# Substitutions in a minibinder against a MarR family regulator

The target is a MarR family transcriptional regulator from Cyanophyceae.

Target sequence: MSGTVVNQMRSPKSTRKKSQQCAARVMEAVPLVMRFIRADMRAINATDMSVPQFRTLAFLDRNPGASLSELAEHLGVTRATASANTERLVQQNFVHRCDHPQERRRVELKLTQAGKEHLHKAREQTRAYIADLLDSLSEEQISQIDTGLALLKQVFEDSGAVTK

Starting binder sequence: GEEEEKYEKLVGMKFENLMAEWAFEDKIDNIKELIIVYERKLKKDPDNEDLKKEVEDNKAFLKATKKLAKETIKRNEKAIEDLAAQ

Backbone model:
Amino acid sequence: MSGTVVNQMRSPKSTRKKSQQCAARVMEAVPLVMRFIRADMRAINATDMSVPQFRTLAFLDRNPGASLSELAEHLGVTRATASANTERLVQQNFVHRCDHPQERRRVELKLTQAGKEHLHKAREQTRAYIADLLDSLSEEQISQIDTGLALLKQVFEDSGAVTK
Amino acid sequence: GEEEEKYEKLVGMKFENLMAEWAFEDKIDNIKELIIVYERKLKKDPDNEDLKKEVEDNKAFLKATKKLAKETIKRNEKAIEDLAAQ
């Protein structure tokens, strides 16, 4: 396996059919991988944390002090639903809800230290699950996957696609 | 050709079915969180008829949503299987 960096000077016409075929495989593989990851998260944390709650912790880790409205927009839900999603996390002491010091009635959200640690533990459990599945492959096969994922990630980052 | 077009259609159908599955999962999770919140409020105010109704309505909505999700996903999976068998 060469490990060669992507050649940025390729002719668009000579690669278009391969790009379309690869795009179909991305559409096939990425959602399937996420389906199994999501199922594992639900099985391990069935009574502790839902996928929307995990997404809440991850969002607040990157955006401390975010408003409830900003969280709702990120999750694609109503403000009332975002409030319900955070309520359990507040009760578990994973999230703080604070009034904005200068904007009355604006609620600010941020992770507690326990929330950060819980998020780290959840991420470690997910990584272990994926690693267990990959253990059925050879080291060369794993390296091929790693190289392909690095290339795919770079393509989206270079295009200016949303990385947040 | 015909075989490549069938493959692309199957990929699209599988993609769309997985997106539907995710949407249903997220909706179900959000309904569950609403029920938890209302049940806690009702425990503190057990004679509140509005809270009782909110809990009951959301539990019924959850049950209906789960049923619709299961039926939708199974129907889509069968359509995918039927096309693949052609």

All structures and binding effects described here are inferred by computation, not measured.

## V37→N

With V37→N, the binder's predicted association with the target seems to hold. The substitution replaces a branched, hydrophobic side chain in the binder's first helix with a polar amide. Neither version can be placed reliably on the target, so contacts cannot explain the tie. The starting sequence remains the best design so far.

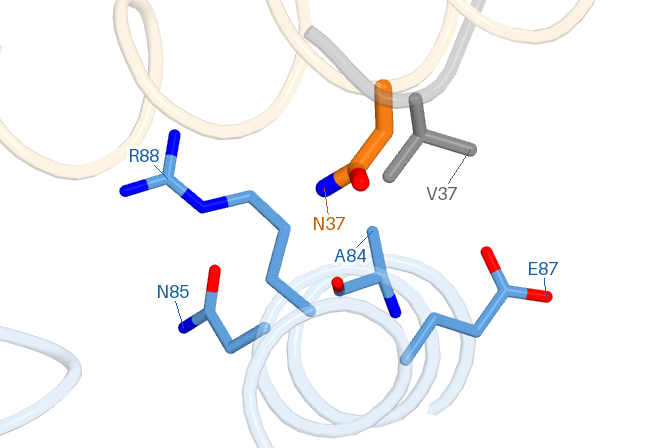
V37→N, with the old side chain in gray, the new one in orange, and target residues A84, N85, E87 and R88 in blue. Only one of the repeated predictions is pictured each time, with dashes for its possible hydrogen bonds; the text counts only contacts that most of the models share.

## N30→S

The complex bearing N30→S is predicted to be looser than that of the best design so far. Serine keeps this first-helix position polar but has less reach and fewer hydrogen-bonding options than asparagine. That may be the cost, although both binding arrangements are too uncertain to identify a lost contact. The binder keeps N30.

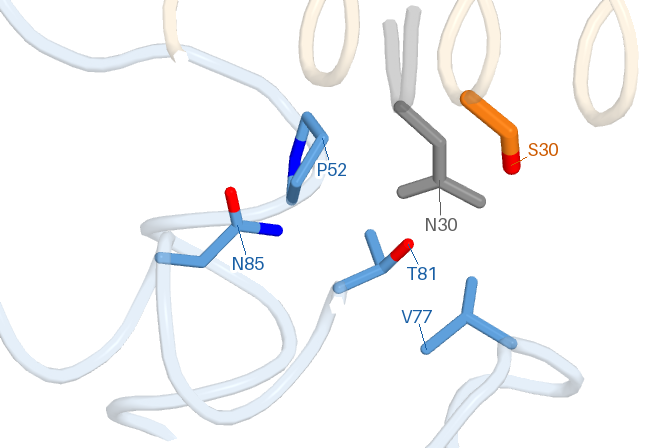
N30→S, shown with target residues P52, V77, T81 and N85.

## A85→K

For A85→K, the computed effect on binding is negligible. This position lies at the end of the binder's second helix, and the new lysine finds no consistent partner on the target. An added charge with nothing to pair with plausibly matters little, and the alanine stays.

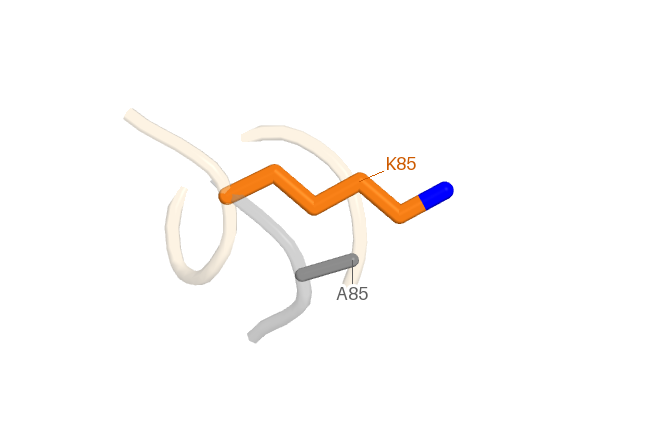
A85→K, with no target residue near enough to be drawn.

## D26→K

In models of the complex, the D26→K variant binds less favorably than the best design so far. The substitution turns a negative charge in the first helix into a positive one. Repulsion from the target's many basic residues is a possible cause, but neither design settles into a dependable position that would show it. The binder retains D26.

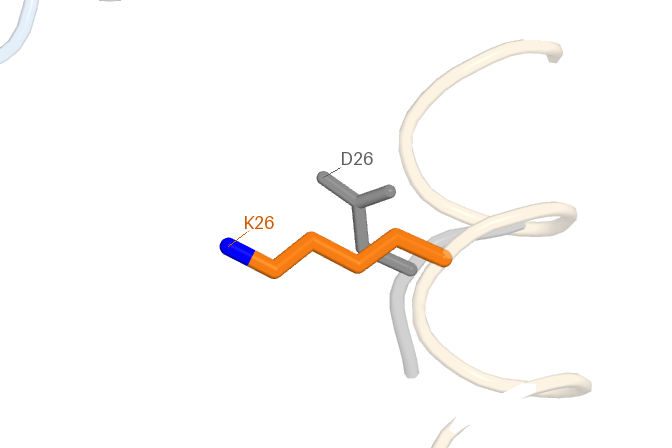
D26→K, with the old binder overlaid on the new pose and no target residue close enough to draw.

## E33→D

I'd call E33→D neutral for predicted binding. Aspartate keeps the negative charge at this first-helix site on a side chain one carbon shorter. It rests against target R88 and forms a salt bridge with it. Because the starting design's placement is uncertain, that bridge cannot be counted as a gain over glutamate. The substitution is not carried forward.

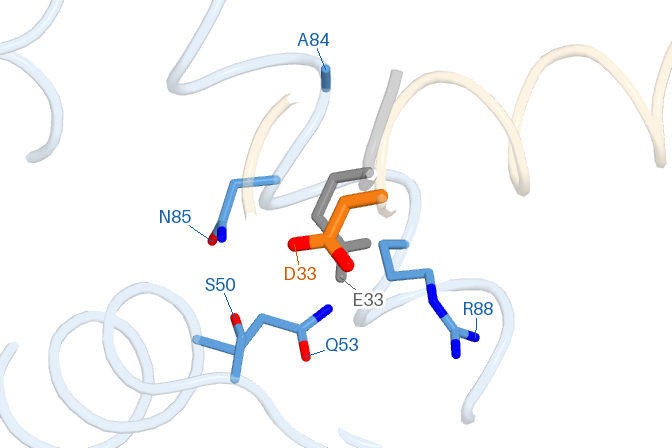
E33→D among target residues S50, Q53, A84, N85 and R88.

## E4→N

With E4→N, the modelled association appears essentially unchanged. A negative charge near the start of the binder's first helix gives way to a shorter, neutral amide. No trustworthy contacts are available for either residue, though the tie suggests that this charge matters little in the starting design. The binder keeps E4.

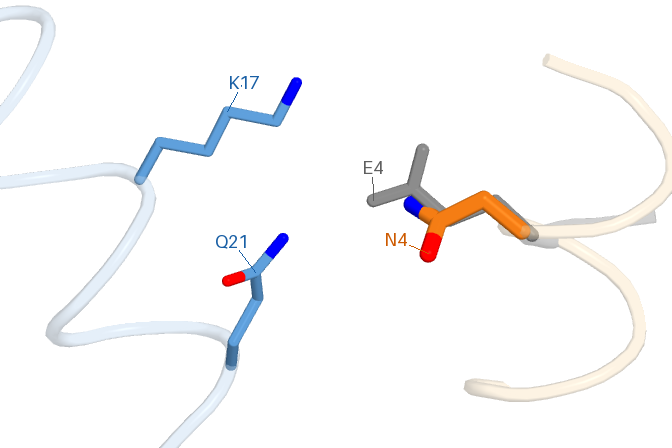
E4→N, shown with target residues K17 and Q21.

## E33→M

The binder bearing E33→M is expected to form a looser complex than the best design so far. Methionine is flexible like glutamate but uncharged, and neither design has a well-defined placement. Since aspartate is tolerated here and pairs with target R88, a reasonable inference is that negative charge matters more than side-chain length. E33 stays in the binder.

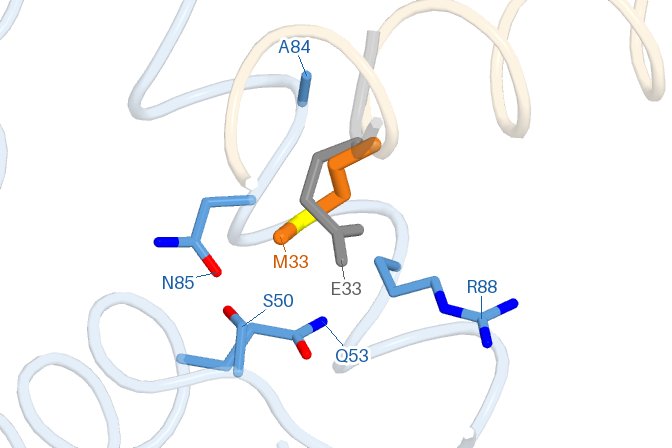
E33→M among target residues S50, Q53, A84, N85 and R88.

## E8→Y

For E8→Y, the predicted effect on binding is favorable. Where the glutamate has no reliably modelled partner, the tyrosine, early in the binder's first helix, lies against A24 in a target helix. Alanine's small side chain leaves room for a broad ring to approach, and covering that nonpolar surface may help seat the binder. This variant becomes the best design so far.

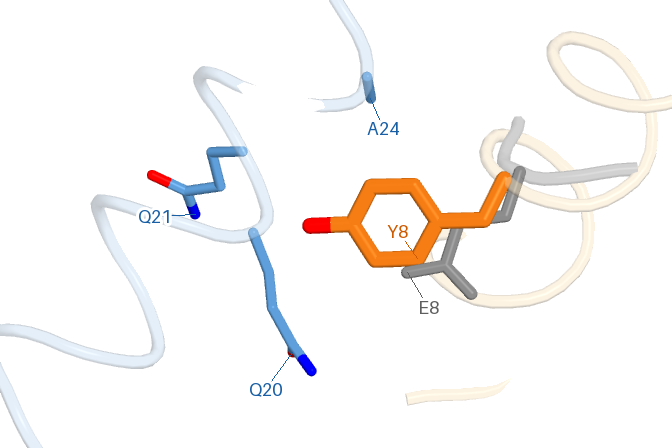
E8→Y beside target residues Q20, Q21 and A24.

## L18→T

In the computed complex, the L18→T variant binds more favorably than the best design so far. Leucine at this first-helix position touches target P31 and R35, whereas threonine packs against P31 alone. Less packing is therefore not always a loss. A smaller, polar side chain may be a better neighbor for the charged arginine while still offering a methyl group to the proline. T18 is carried forward with Y8.

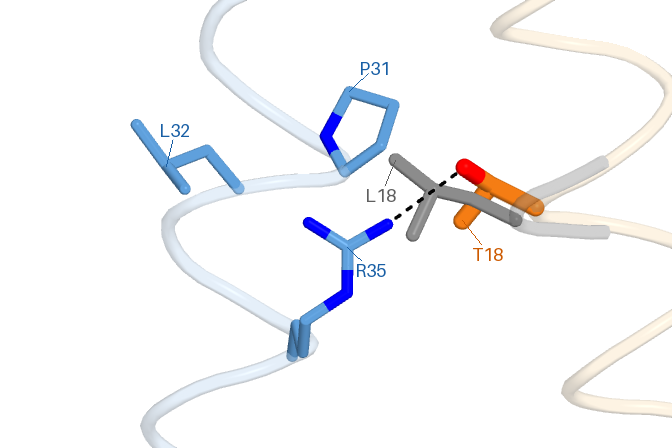
L18→T beside target residues P31, L32 and R35.

## N30→Y

On the predictions, I'd call N30→Y a draw. The binder's asparagine sits against target P52 and T81 and hydrogen bonds to target N85. Tyrosine lies across all of these and reaches V77 in a target loop, but gives up the hydrogen bond. Wider packing may offset the lost bond, a compensation that the small serine tried earlier could hardly offer. The binder keeps N30.

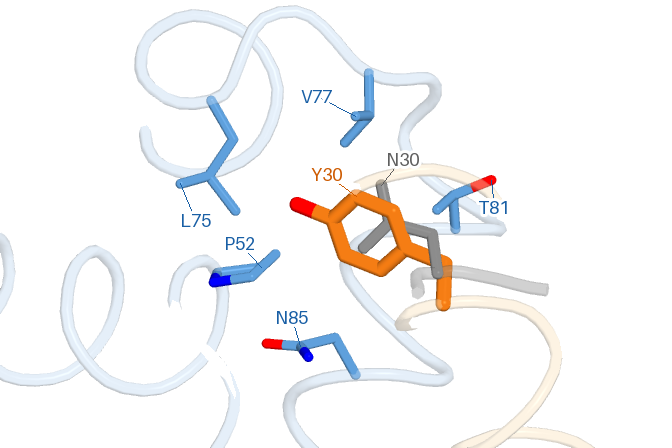
N30→Y among target residues P52, L75, V77, T81 and N85.

## W22→V

With W22→V, predicted binding seems to stay level. Tryptophan, midway along the binder's first helix, covers target P31, M34 and R38, while valine reaches only R38. That so much bulk can go without an evident penalty suggests that tryptophan's contacts come with some cost, perhaps an awkward fit. The best design so far is unchanged.

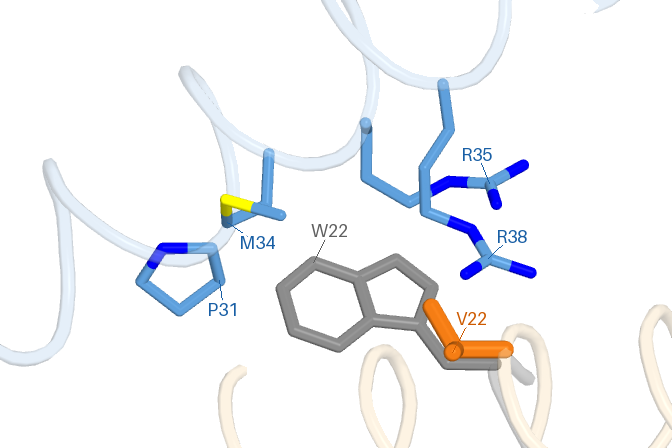
W22→V, shown with target residues P31, M34, R35 and R38.

## W22→F

The complex bearing W22→F is predicted to be far tighter than that of the best design so far. Phenylalanine keeps tryptophan's contacts with target M34 and R38, trades P31 for R35, and adds a backbone hydrogen bond with R38. Meanwhile, binder M19 gains a contact with target P31.

The smaller ring probably fits better against the methionine and the nonpolar stems of the arginines, while supplying surface that valine lacks. The change at binder M19 shows why it pays to inspect a substitution's neighbors too. F22 joins Y8 and T18 in the best design so far.

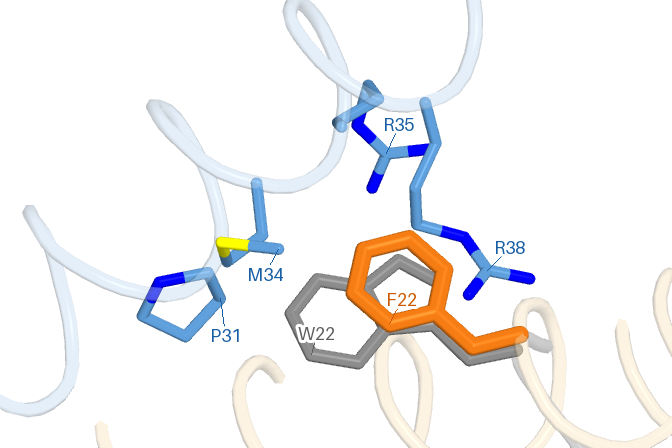
W22→F, shown with target residues P31, M34, R35 and R38.

## F22→Q

When modelled with the target, the F22→Q variant binds far less favorably than the best design so far. Glutamine preserves the backbone hydrogen bond and the packing with target R38, but loses M34 and R35. The hydrogen bond alone thus seems insufficient to explain phenylalanine's advantage. Together with tryptophan and valine, this points to a preference for a nonpolar side chain of suitable size and shape. The binder retains F22.

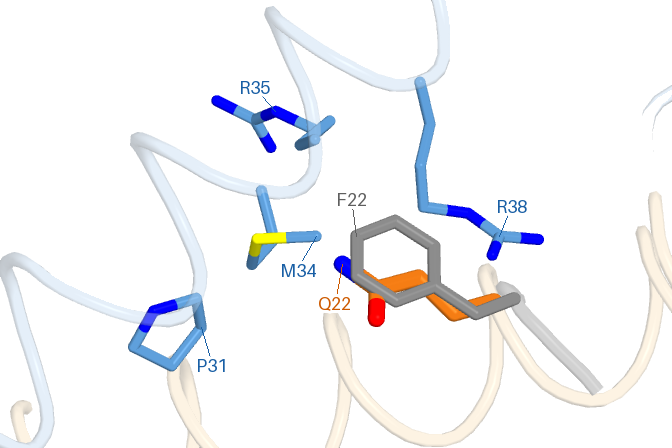
F22→Q, shown with target residues P31, M34, R35 and R38.

## L34→V

For L34→V, there is no clear effect on computed binding. Leucine in the binder's first helix leans on target A84, which the shorter valine only grazes. This contact apparently contributes little, or valine preserves enough of its hydrophobic character. The leucine is kept.

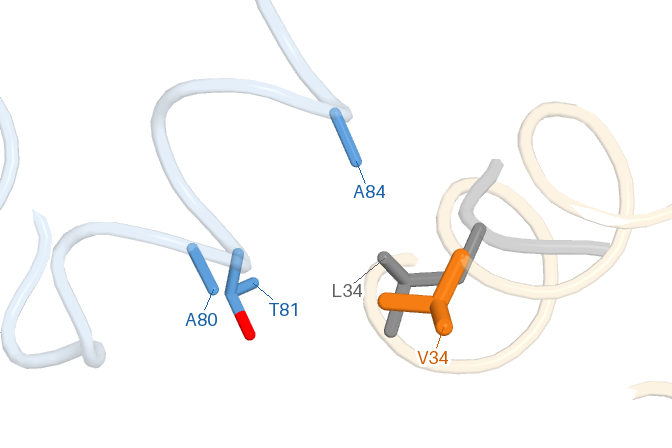
L34→V beside target residues A80, T81 and A84.

## Y8→Q

I'd call Y8→Q a loss for predicted binding. In the best design so far, the tyrosine lies along target Q20, Q21 and A24, whereas glutamine merely brushes Q20 and A24. Both glutamate and its neutral counterpart fall short of tyrosine here, so the benefit of E8→Y probably comes from the ring's packing more than from removing a charge. Y8 stays in the binder.

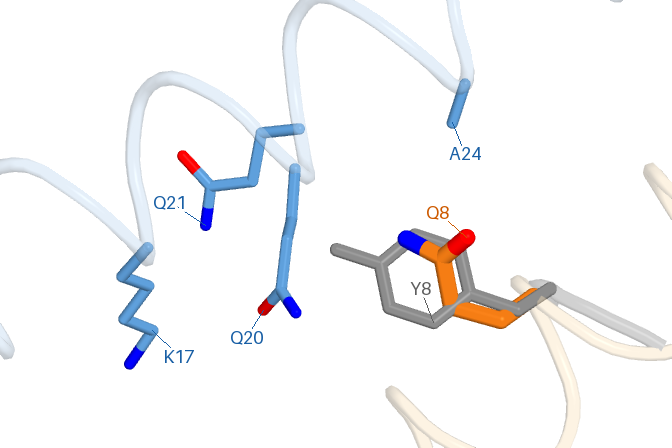
Y8→Q beside target residues K17, Q20, Q21 and A24.

## E8→Y + L18→T + W22→F

The best design overall carries E8→Y + L18→T + W22→F. It is predicted to bind far better than the starting design, and its interface is modelled with confidence.

Final binder sequence: GEEEEKYYKLVGMKFENTMAEFAFEDKIDNIKELIIVYERKLKKDPDNEDLKKEVEDNKAFLKATKKLAKETIKRNEKAIEDLAAQ

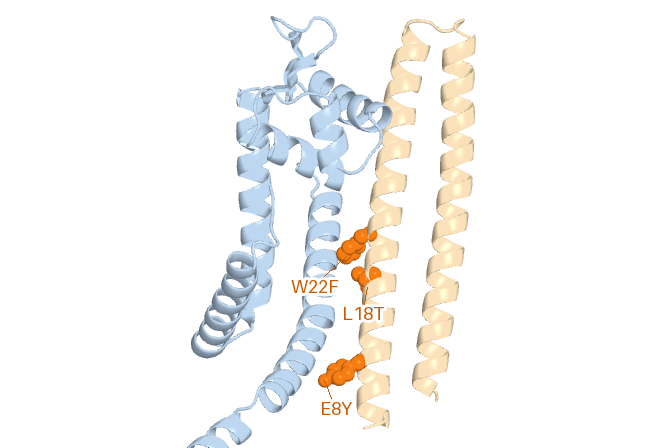
The whole final complex, with the target in pale blue, the binder in pale orange, and the side chains changed by E8→Y + L18→T + W22→F as orange spheres.

## What this target wants from a binder

The predictions favor an interface carried by the binder's long first helix, beginning with a largely nonpolar stretch. Binder Y7, Y8, V11, F15 and M19 follow the target helix from Q20 to P31, with Y7 also hydrogen bonding to target E28. Position 8 does best with an aromatic ring. Position 18 favors the small, polar threonine, which in the final model touches target P31 and hydrogen bonds to R35. The largest effects come at position 22, where phenylalanine fits against target M34, R35 and R38.

Farther along, the models favor acidic side chains facing the target's arginines. Binder E21 pairs with target R35, E25 and D26 with R38 and R42, D29 with R42, and E33 with R88. Of these, only positions 26 and 33 are probed by substitution, and position 33 accepts either acid. Binder N30 hydrogen bonds to target N85, though tyrosine serves about as well. Binder L34, I36, V37 and R40 complete the interface along target A84 to Q91, with valine tolerated at 34 and, in the starting design, asparagine at 37.

The predictions argue against glutamate or glutamine at binder position 8, leucine at 18, lysine at 26, serine at 30 and methionine at 33. Above all, they favor phenylalanine at 22 over the bulkier tryptophan, the smaller valine and the polar glutamine.